# Reshaping an antibody interface on a DUF2442 protein

The surface covered by this antibody Fv was a patch of beta strands, together with a connecting loop and the C-terminal tail, on a bacterial DUF2442 domain-containing protein. Every structure and binding outcome here was computed rather than measured.

Target sequence: MNPRVKAVKPNPDYTITLVFTNGEVKRFDVKPYLHVGIFRQLKDKSIFNSVKPFLGSVQWEHGQDFCPDTLYMDSVPEAA

Starting Fv: VH: EVQLVQSGPELKKPGASVKVSCKASGYNITTYLLNWVRQAPGQGLEWMGWIPTEDIEPTYADDFKGRFVFSLDTSVSTAYLQISSLKAEDTAVYYCERASDTSNWGQGTLVTVSS VL: DIQVTQSPSSLSASVGDRVTITCITSTDVGNELNWYQQKPGKVPKLLISGASSLVPGVPSRFSGSGSGTDFTLTISSLQPEDVATYYCLQNFTEPDTFGQGTKVEIK

Co-folded model of the target and the binder:
């Protein structure tokens, strides 16, 4: 199946940089989700910056998470 | 073709510093993490840690926290390993490795620390 | 940290023999286990990624199996050029962890 997340860094622009188990470094845009359900809480930078790897995906402190396949398929290669 | 070319062998005295380079070609260095791996003479492979991008803090295995510093200069597609306060037990071959489903290794850099 | 115990530490076998090397992890790593070959005097080379995926160009006599905590590298018919030290690596959770290595020799 798709590679899993092994590290994550929140960025100031509401993207997250993801490091996958196959070595790929990719960037995922969280902005489209900031108006949806519990993801609205992520507009608070202290909450957005709480993201950590969790079970092959990511999770924020209030339980927001993504399907691991969504993270891999919808992210783009990290640019310089 | 992906290639990692490392700097040449180093002979150092205890207490000195060394900076090993690993120049990447054939891909954009920001798109795959680089591992650093140590192999002391006659010993096995030892994972030292990895660096994904200039802006993400490197990860170090416990034995390599402190005197070992990874860095990346994307403008010249080059990763660096710096070792300070060298000790005799730092004598080893140091490899950079692009983590991927096909894996690409540098040729290794022998660092010898001897009085 | 995830401990990786590789066995045996060394073995000696005849050309044509089936060789089996085992890695056991202290916790479930799914399929996030790689196998590397290092021939004497050479740099390491990835043989198997994701427990069972053969890297293109690696001879088909090499295979990997297992998931969770128990993993096996098999050489179906040992050849003289397979003299090397073999390492497994778990890359599920940092720090990544190599097994201690298995030295394979010809009798």
């Amino acid at each position: 199946m798709n590679p899993r997340v092994k590290a994550v860094k929140p960025n100031p622009d509401y993207t997250i940089t993801l490091v996958f188990t196959n070595g790929e470094v990719k960037r995922f845009d969280v902005k489209p989700y900031l108006h949806v359900g519990i993801f609205r809480q992520l507009k608070d930078k202290s909450i957005f910056n709480s993201v950590k790897p969790f079970l092959g995906s990511v999770q924020w402190e209030h339980g927001q998470d993504f399907c691991p396949d969504t993270l891999y398929m919808d992210s783009v290669p990290e640019a310089a | 073709e992906v290639q990692l070319v490392q700097s040449g062998p180093e002979l150092k005295k205890p207490g000195a510093s060394v900076k090993v380079s690993c120049k990447a070609s054939g891909y954009n260095i920001t798109t795959y993490l680089l591992n650093w791996v140590r192999q002391a003479p006659g010993q096995g492979l030892e994972w030292m840690g990895w660096i994904p991008t200039e802006d993400i803090e490197p990860t170090y295995a416990d034995d390599f926290k402190g005197r070992f510093v990874f860095s990346l200069d994307t403008s010249v597609s080059t990763a660096y390993l710096q070792i300070s306060s060298l000790k005799a037990e730092d004598t080893a071959v140091y490899y950079c490795e692009r983590a991927s489903d096909t894996s690409n290794w540098g040729q290794g850099t022998l660092v010898t620390v001897s009085s | 940290d995830i401990q990786v115990t590789q066995s045996p530490s060394s073995l000696s076998a005849s050309v044509g023999d089936r060789v089996t090397i085992t890695c056991i992890t202290s916790t479930d790593v799914g399929n996030e286990l790689n196998w590397y070959q290092q021939k004497p005097g050479k740099v390491p080379k990835l043989l198997i990624s994701g427990a069972s995926s053969l890297v293109p160009g690696v001879p088909s006599r090499f295979s990997g199996s297992g998931s969770g905590t128990d993993f096996t590298l098999t050489i179906s018919s040992l050849q003289p050029e397979d003299v090397a030290t073999y390492y497994c690596l778990q890359n599920f959770t940092e720090p990544d962890t190599f097994g201690q290595g298995t030295k394979v020799e010809i009798k």

Numbering is sequential along each chain. At the start, heavy-chain Thr31 and Leu33 paired backbone to backbone with target Val25 and Gly23, respectively, while CDR-H2 covered target Ala7, Lys9, Thr17 and Val19. The light chain met target Lys6 and Thr21. Each mutant was built on, and compared with, the best design so far, called the template.

## 1. Heavy-chain T31S+T53N

Predicted affinity following T31S+T53N decreased relative to the starting template. Heavy-chain Ser31 kept the backbone pairing with target Val25 and added a hydrogen bond to the Glu78 backbone. Heavy-chain Asn53, like the threonine before it, only grazed the target. Meanwhile, heavy-chain Thr30 lost its packing against target Ala79, and heavy-chain Asp55 came near target Glu78, a possible source of repulsion. Neither replacement was kept.

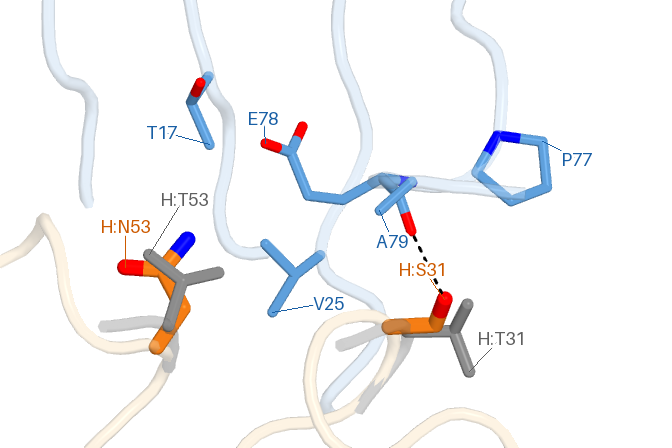
Heavy-chain T31S+T53N, with old side chains in gray, new ones in orange, and target residues including Val25, Glu78 and Ala79 in blue. Only one of the repeated predictions is pictured each time, with dashes for its possible hydrogen bonds; the discussion ignores those that don't recur across predictions.

## 2. Heavy-chain T53K

Modelled binding to the target improved after T53K. Where threonine had made only glancing contact, the longer lysine in CDR-H2 lay against target Glu78 and formed a salt bridge with it. That attraction apparently outweighed the nearby positive charge of target Arg27. This mutant became the template.

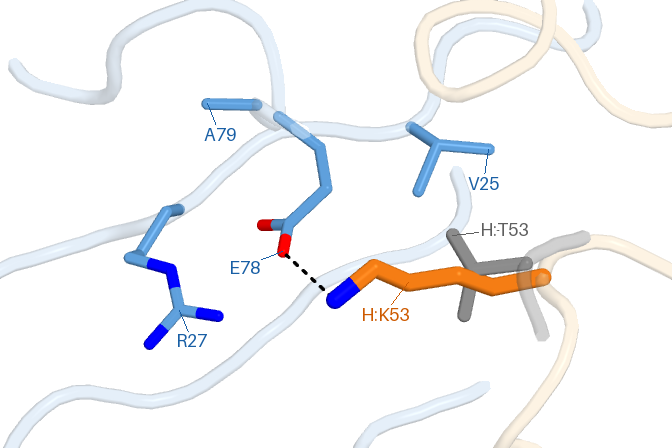
Heavy-chain T53K with target Val25, Arg27, Glu78 and Ala79.

## 3. Light-chain N91V

For N91V, the prediction was stronger binding than the template's. Asparagine in CDR-L3 had hydrogen-bonded to the backbone of target Thr21; valine instead bonded through its own backbone to target Lys6. Because a valine side chain cannot form hydrogen bonds, it may have helped by positioning the loop. The replacement was carried forward.

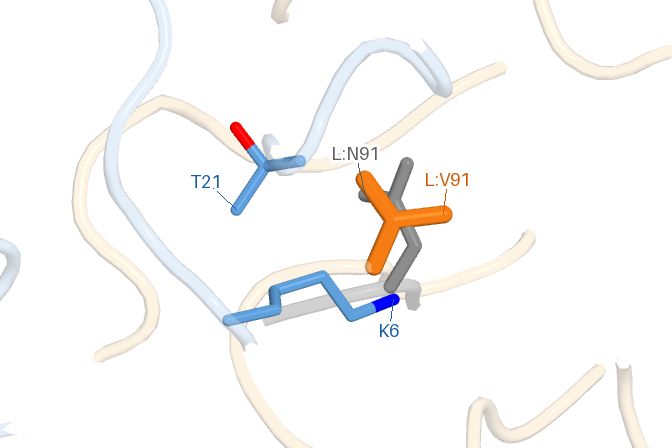
Light-chain N91V with target Lys6 and Thr21.

## 4. Heavy-chain P52V

The computed outcome for P52V, set against the template, was a wash. Proline had rested on target Val19, whereas valine rested on Val25. Heavy-chain Leu33 picked up contact with target Val19, but heavy-chain Ser100 lost its backbone hydrogen bond to target Asn22. These exchanges seemed to balance, and the template stood.

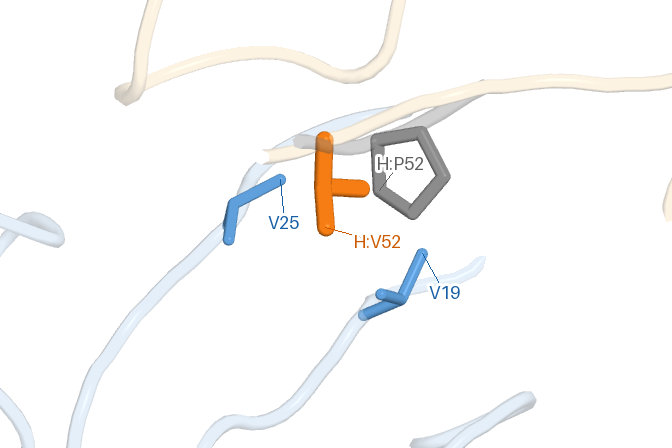
Heavy-chain P52V with target Val19 and Val25.

## 5. Heavy-chain I56V + light-chain G30Y

With I56V+G30Y, the antibody was predicted to bind worse. Heavy-chain Ile56 had spanned target Lys9 and Thr17, but the shorter valine reached only Lys9. Light-chain position 30 made no lasting target contact as either glycine or tyrosine. Lost packing was a plausible cause, although the replacements were not tested separately. Both were dropped.

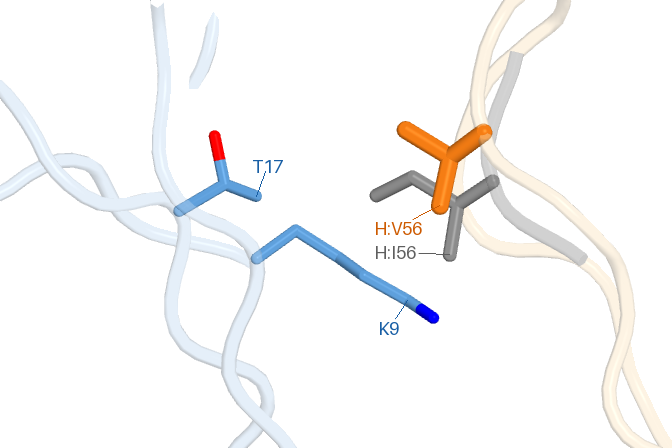
Heavy-chain I56V with target Lys9 and Thr17.

## 6. Heavy-chain P52V + light-chain F92K+D96E

Predicted affinity following P52V+F92K+D96E rose above that of the template. Heavy-chain position 52 again shifted its packing from target Val19 to Val25. Light-chain Lys92 skimmed target Lys6 and Thr21 as phenylalanine had, and light-chain Glu96 preserved the salt bridge to target Lys6 with a longer side chain.

Since P52V alone had been neutral, the light-chain replacements probably contributed, singly or in combination, but the contacts did not show how. All three entered the template.

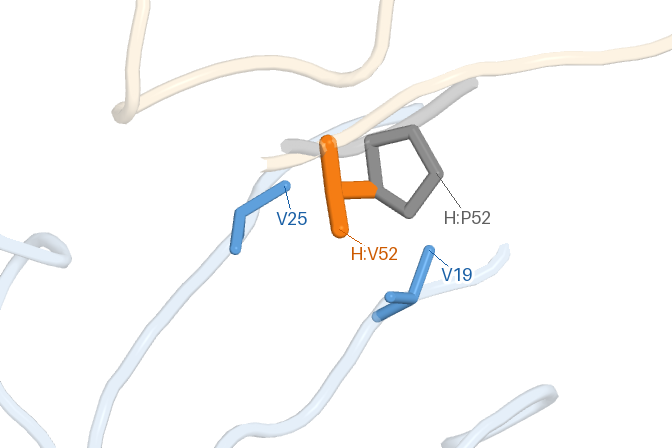
Heavy-chain P52V beside target Val19 and Val25.

## 7. Heavy-chain L33R

Modelled binding was reduced after L33R. Leucine had nestled against target Gly23 and paired with its backbone; arginine lay against target Val19 and did neither. Light-chain Glu32 also lost its hold on target Thr21, and heavy-chain Trp50 came away from target Lys6. A long, charged side chain probably suited this largely nonpolar spot poorly. Leucine stayed.

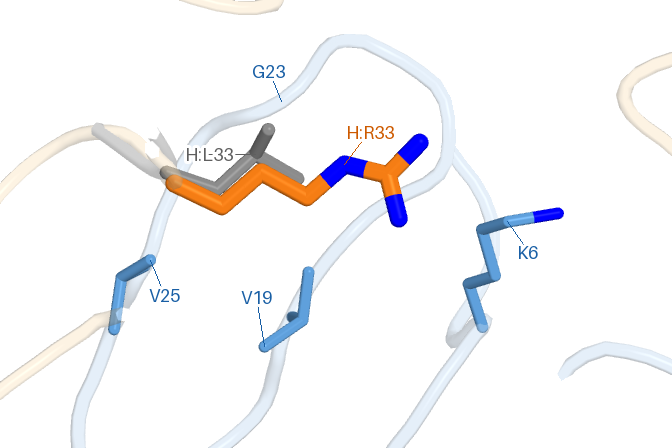
Heavy-chain L33R with target Lys6, Val19, Gly23 and Val25.

## 8. Light-chain E32D

The predicted outcome for E32D was a gain over the template. Both acids hydrogen-bonded to target Thr21 and sat against it, so the contacts left the difference unexplained. Aspartate, shorter by a methylene group, may have made the same interaction while giving up less flexibility. It was carried forward.

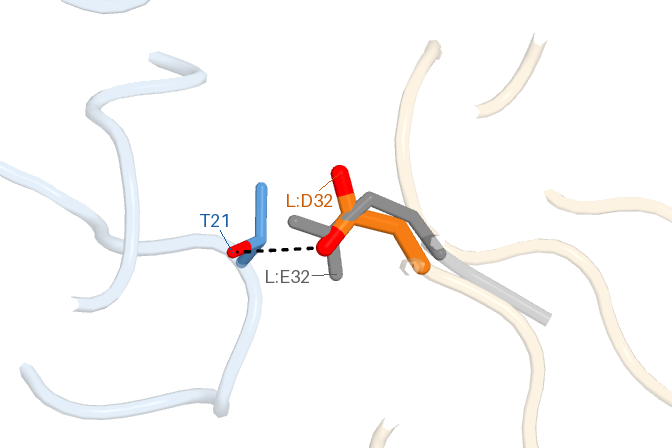
Light-chain E32D with target Thr21.

## 9. Heavy-chain S100G

As for S100G, the antibody was expected to bind about as well as before. Serine in CDR-H3 had only brushed target Asn22 in this template, whereas glycine paired with its backbone. The greater flexibility of glycine may have offset the restored hydrogen bond. Serine was retained.

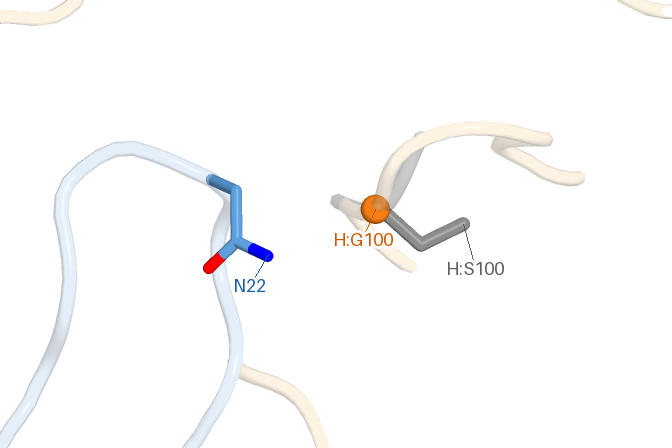
Heavy-chain S100G with target Asn22.

## 10. Heavy-chain I56D

Computed affinity following I56D fell below that of the template. Aspartate stayed against target Lys9 and formed a salt bridge with it, but gave up isoleucine's contact with target Thr17. Heavy-chain Trp50 also left target Val19, and heavy-chain Lys53 lost a hydrogen bond to the backbone of target Ala79. Together with mutant 5, this suggested that nonpolar reach mattered more here than charge pairing. Isoleucine stayed.

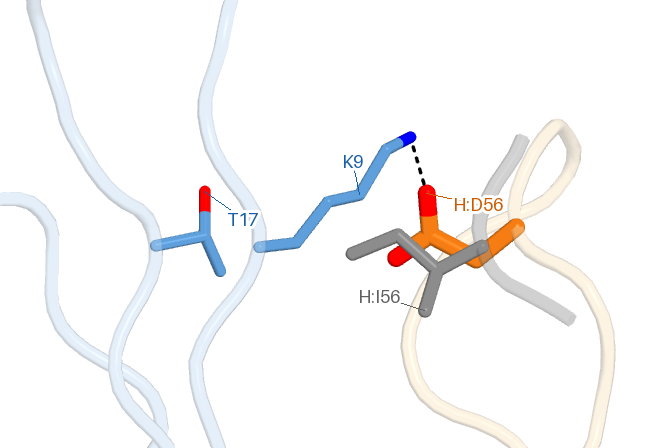
Heavy-chain I56D with target Lys9 and Thr17.

## 11. Heavy-chain L33F+K53E

Predicted binding was greatly reduced after L33F+K53E. The complex could not be modelled reliably, so the new contacts were unknown. Glutamate would be expected to repel target Glu78, the former partner of heavy-chain Lys53, and phenylalanine might crowd leucine's place by target Val19 and Gly23. Neither could be blamed alone, and both were discarded.

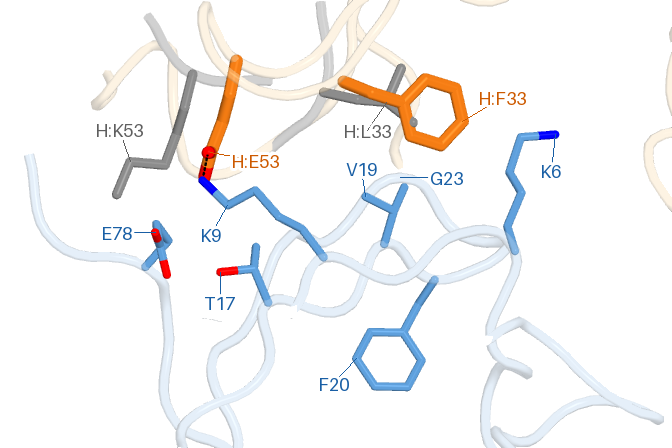
Heavy-chain L33F+K53E with target residues including Val19, Gly23 and Glu78.

## 12. Heavy-chain Y32N + light-chain E94D

For Y32N+E94D, the prediction was essentially unchanged binding. Heavy-chain Asn32 gave up tyrosine's packing against target Glu24, while light-chain Asp94 formed a salt bridge with target Lys6, which glutamate had hardly reached. Heavy-chain Ser100 and Asp101 gained hydrogen bonds to target Asn22, but heavy-chain Ile56 slipped off target Thr17. Gains and losses apparently cancelled, and the template stood.

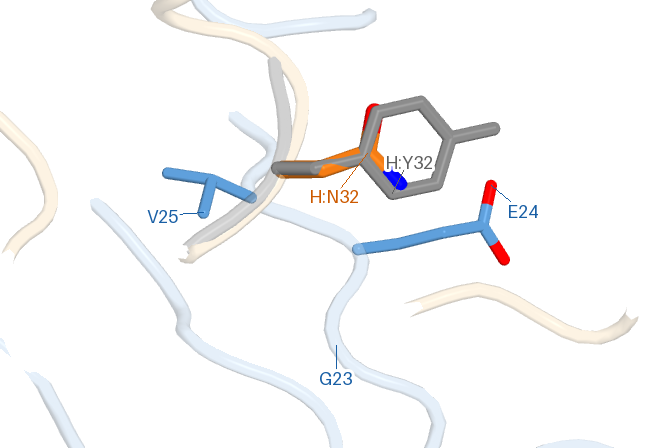
Heavy-chain Y32N with target Gly23, Glu24 and Val25.

## 13. Heavy-chain Y32N + light-chain E94A

The computed outcome for Y32N+E94A was a gain over the template. Packing against target Glu24 again disappeared, and CDR-H3 again engaged target Asn22. Light-chain Ala94 made no persistent target contact. This time heavy-chain Ile56 stayed on target Thr17, although heavy-chain Trp50 left target Val19.

This mutant differed from the previous one only at light-chain position 94, so alanine was favored over aspartate in this setting. Perhaps another acid was unnecessary, with light-chain Glu96 already paired to target Lys6. Both replacements were kept.

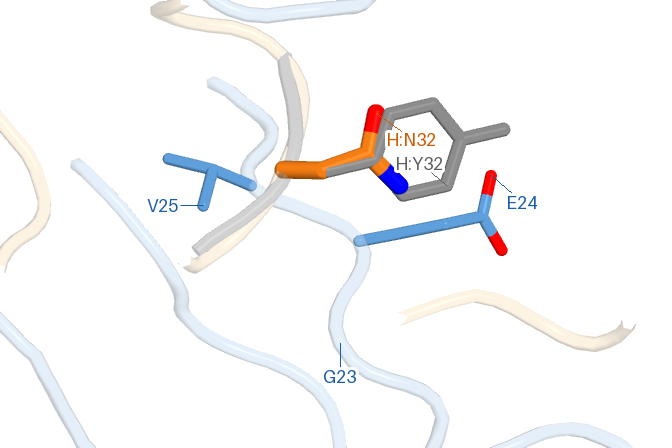
Heavy-chain Y32N beside target Gly23, Glu24 and Val25.

## 14. Heavy-chain T31W+L33F

With T31W+L33F, the antibody was predicted to bind far worse. Backbone pairing with target Val25 and Gly23 survived, and phenylalanine added contact with target Lys6. However, tryptophan lost threonine's packing against target Pro77, heavy-chain Thr30 stopped packing against target Glu78 and Ala79, and heavy-chain Asp101 lost its hydrogen bond to target Asn22. The combined bulk may have pushed CDR-H1 and the target's tail apart. Neither replacement was kept.

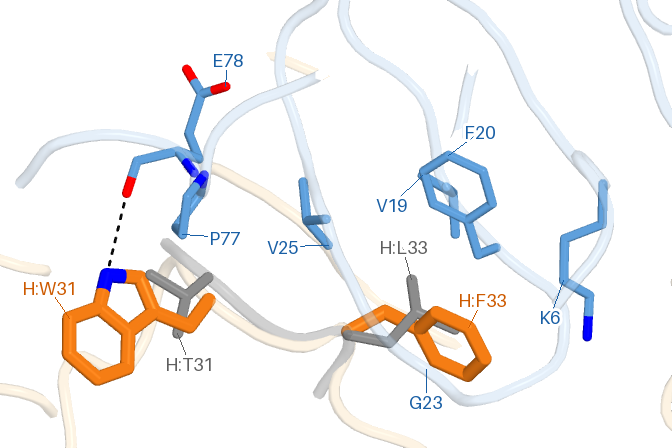
Heavy-chain T31W+L33F with target residues including Lys6, Gly23, Val25 and Pro77.

## 15. Heavy-chain L33P

Predicted affinity following L33P dropped far below that of the template. Proline contacted target Val19, Gly23 and Val25, but leucine's backbone pairing with Gly23 vanished, consistent with proline's lack of an amide hydrogen. Heavy-chain Thr30 and Thr31 also lost packing along the target's tail. A new hydrogen bond from heavy-chain Asn32 to target Gly23 and added packing by heavy-chain Trp50 evidently did not compensate. Leucine stayed.

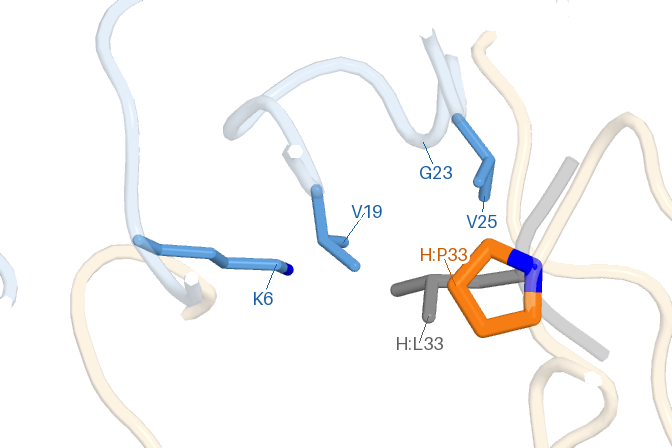
Heavy-chain L33P with target Lys6, Val19, Gly23 and Val25.

## The best design and what the predictions favored

Mutant 13 was the best overall, with a confidently modelled interface and far better predicted binding than the start. It carried heavy-chain Y32N+P52V+T53K and light-chain E32D+N91V+F92K+E94A+D96E.

Final Fv: VH: EVQLVQSGPELKKPGASVKVSCKASGYNITTNLLNWVRQAPGQGLEWMGWIVKEDIEPTYADDFKGRFVFSLDTSVSTAYLQISSLKAEDTAVYYCERASDTSNWGQGTLVTVSS VL: DIQVTQSPSSLSASVGDRVTITCITSTDVGNDLNWYQQKPGKVPKLLISGASSLVPGVPSRFSGSGSGTDFTLTISSLQPEDVATYYCLQVKTAPETFGQGTKVEIK

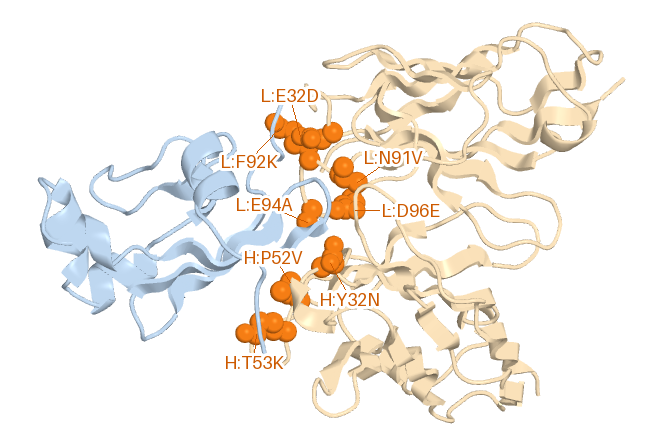
The final complex, with the target in pale blue, the binder in pale orange, and side chains that differ from the start as orange spheres.

The predictions favored a compact CDR-H1, with heavy-chain Thr31 and Leu33 paired to the backbone of target Val25 and Gly23, and heavy-chain Thr30 against the tail. In CDR-H2, they favored a positive side chain at heavy-chain 53 for target Glu78 and a nonpolar one at 56 long enough to span target Lys9 and Thr17. Either proline or valine served at heavy-chain 52. Polar heavy-chain Ser100 and Asp101 held target Asn22.

In the light chain, the preferred design had a short acid at 32 for target Thr21, with valine at 91 and an acid at 96 facing target Lys6.

The predictions argued against arginine or proline at heavy-chain 33, aspartate at heavy-chain 56, and both combinations containing heavy-chain Phe33. A new salt bridge was not enough when existing packing was lost along with it.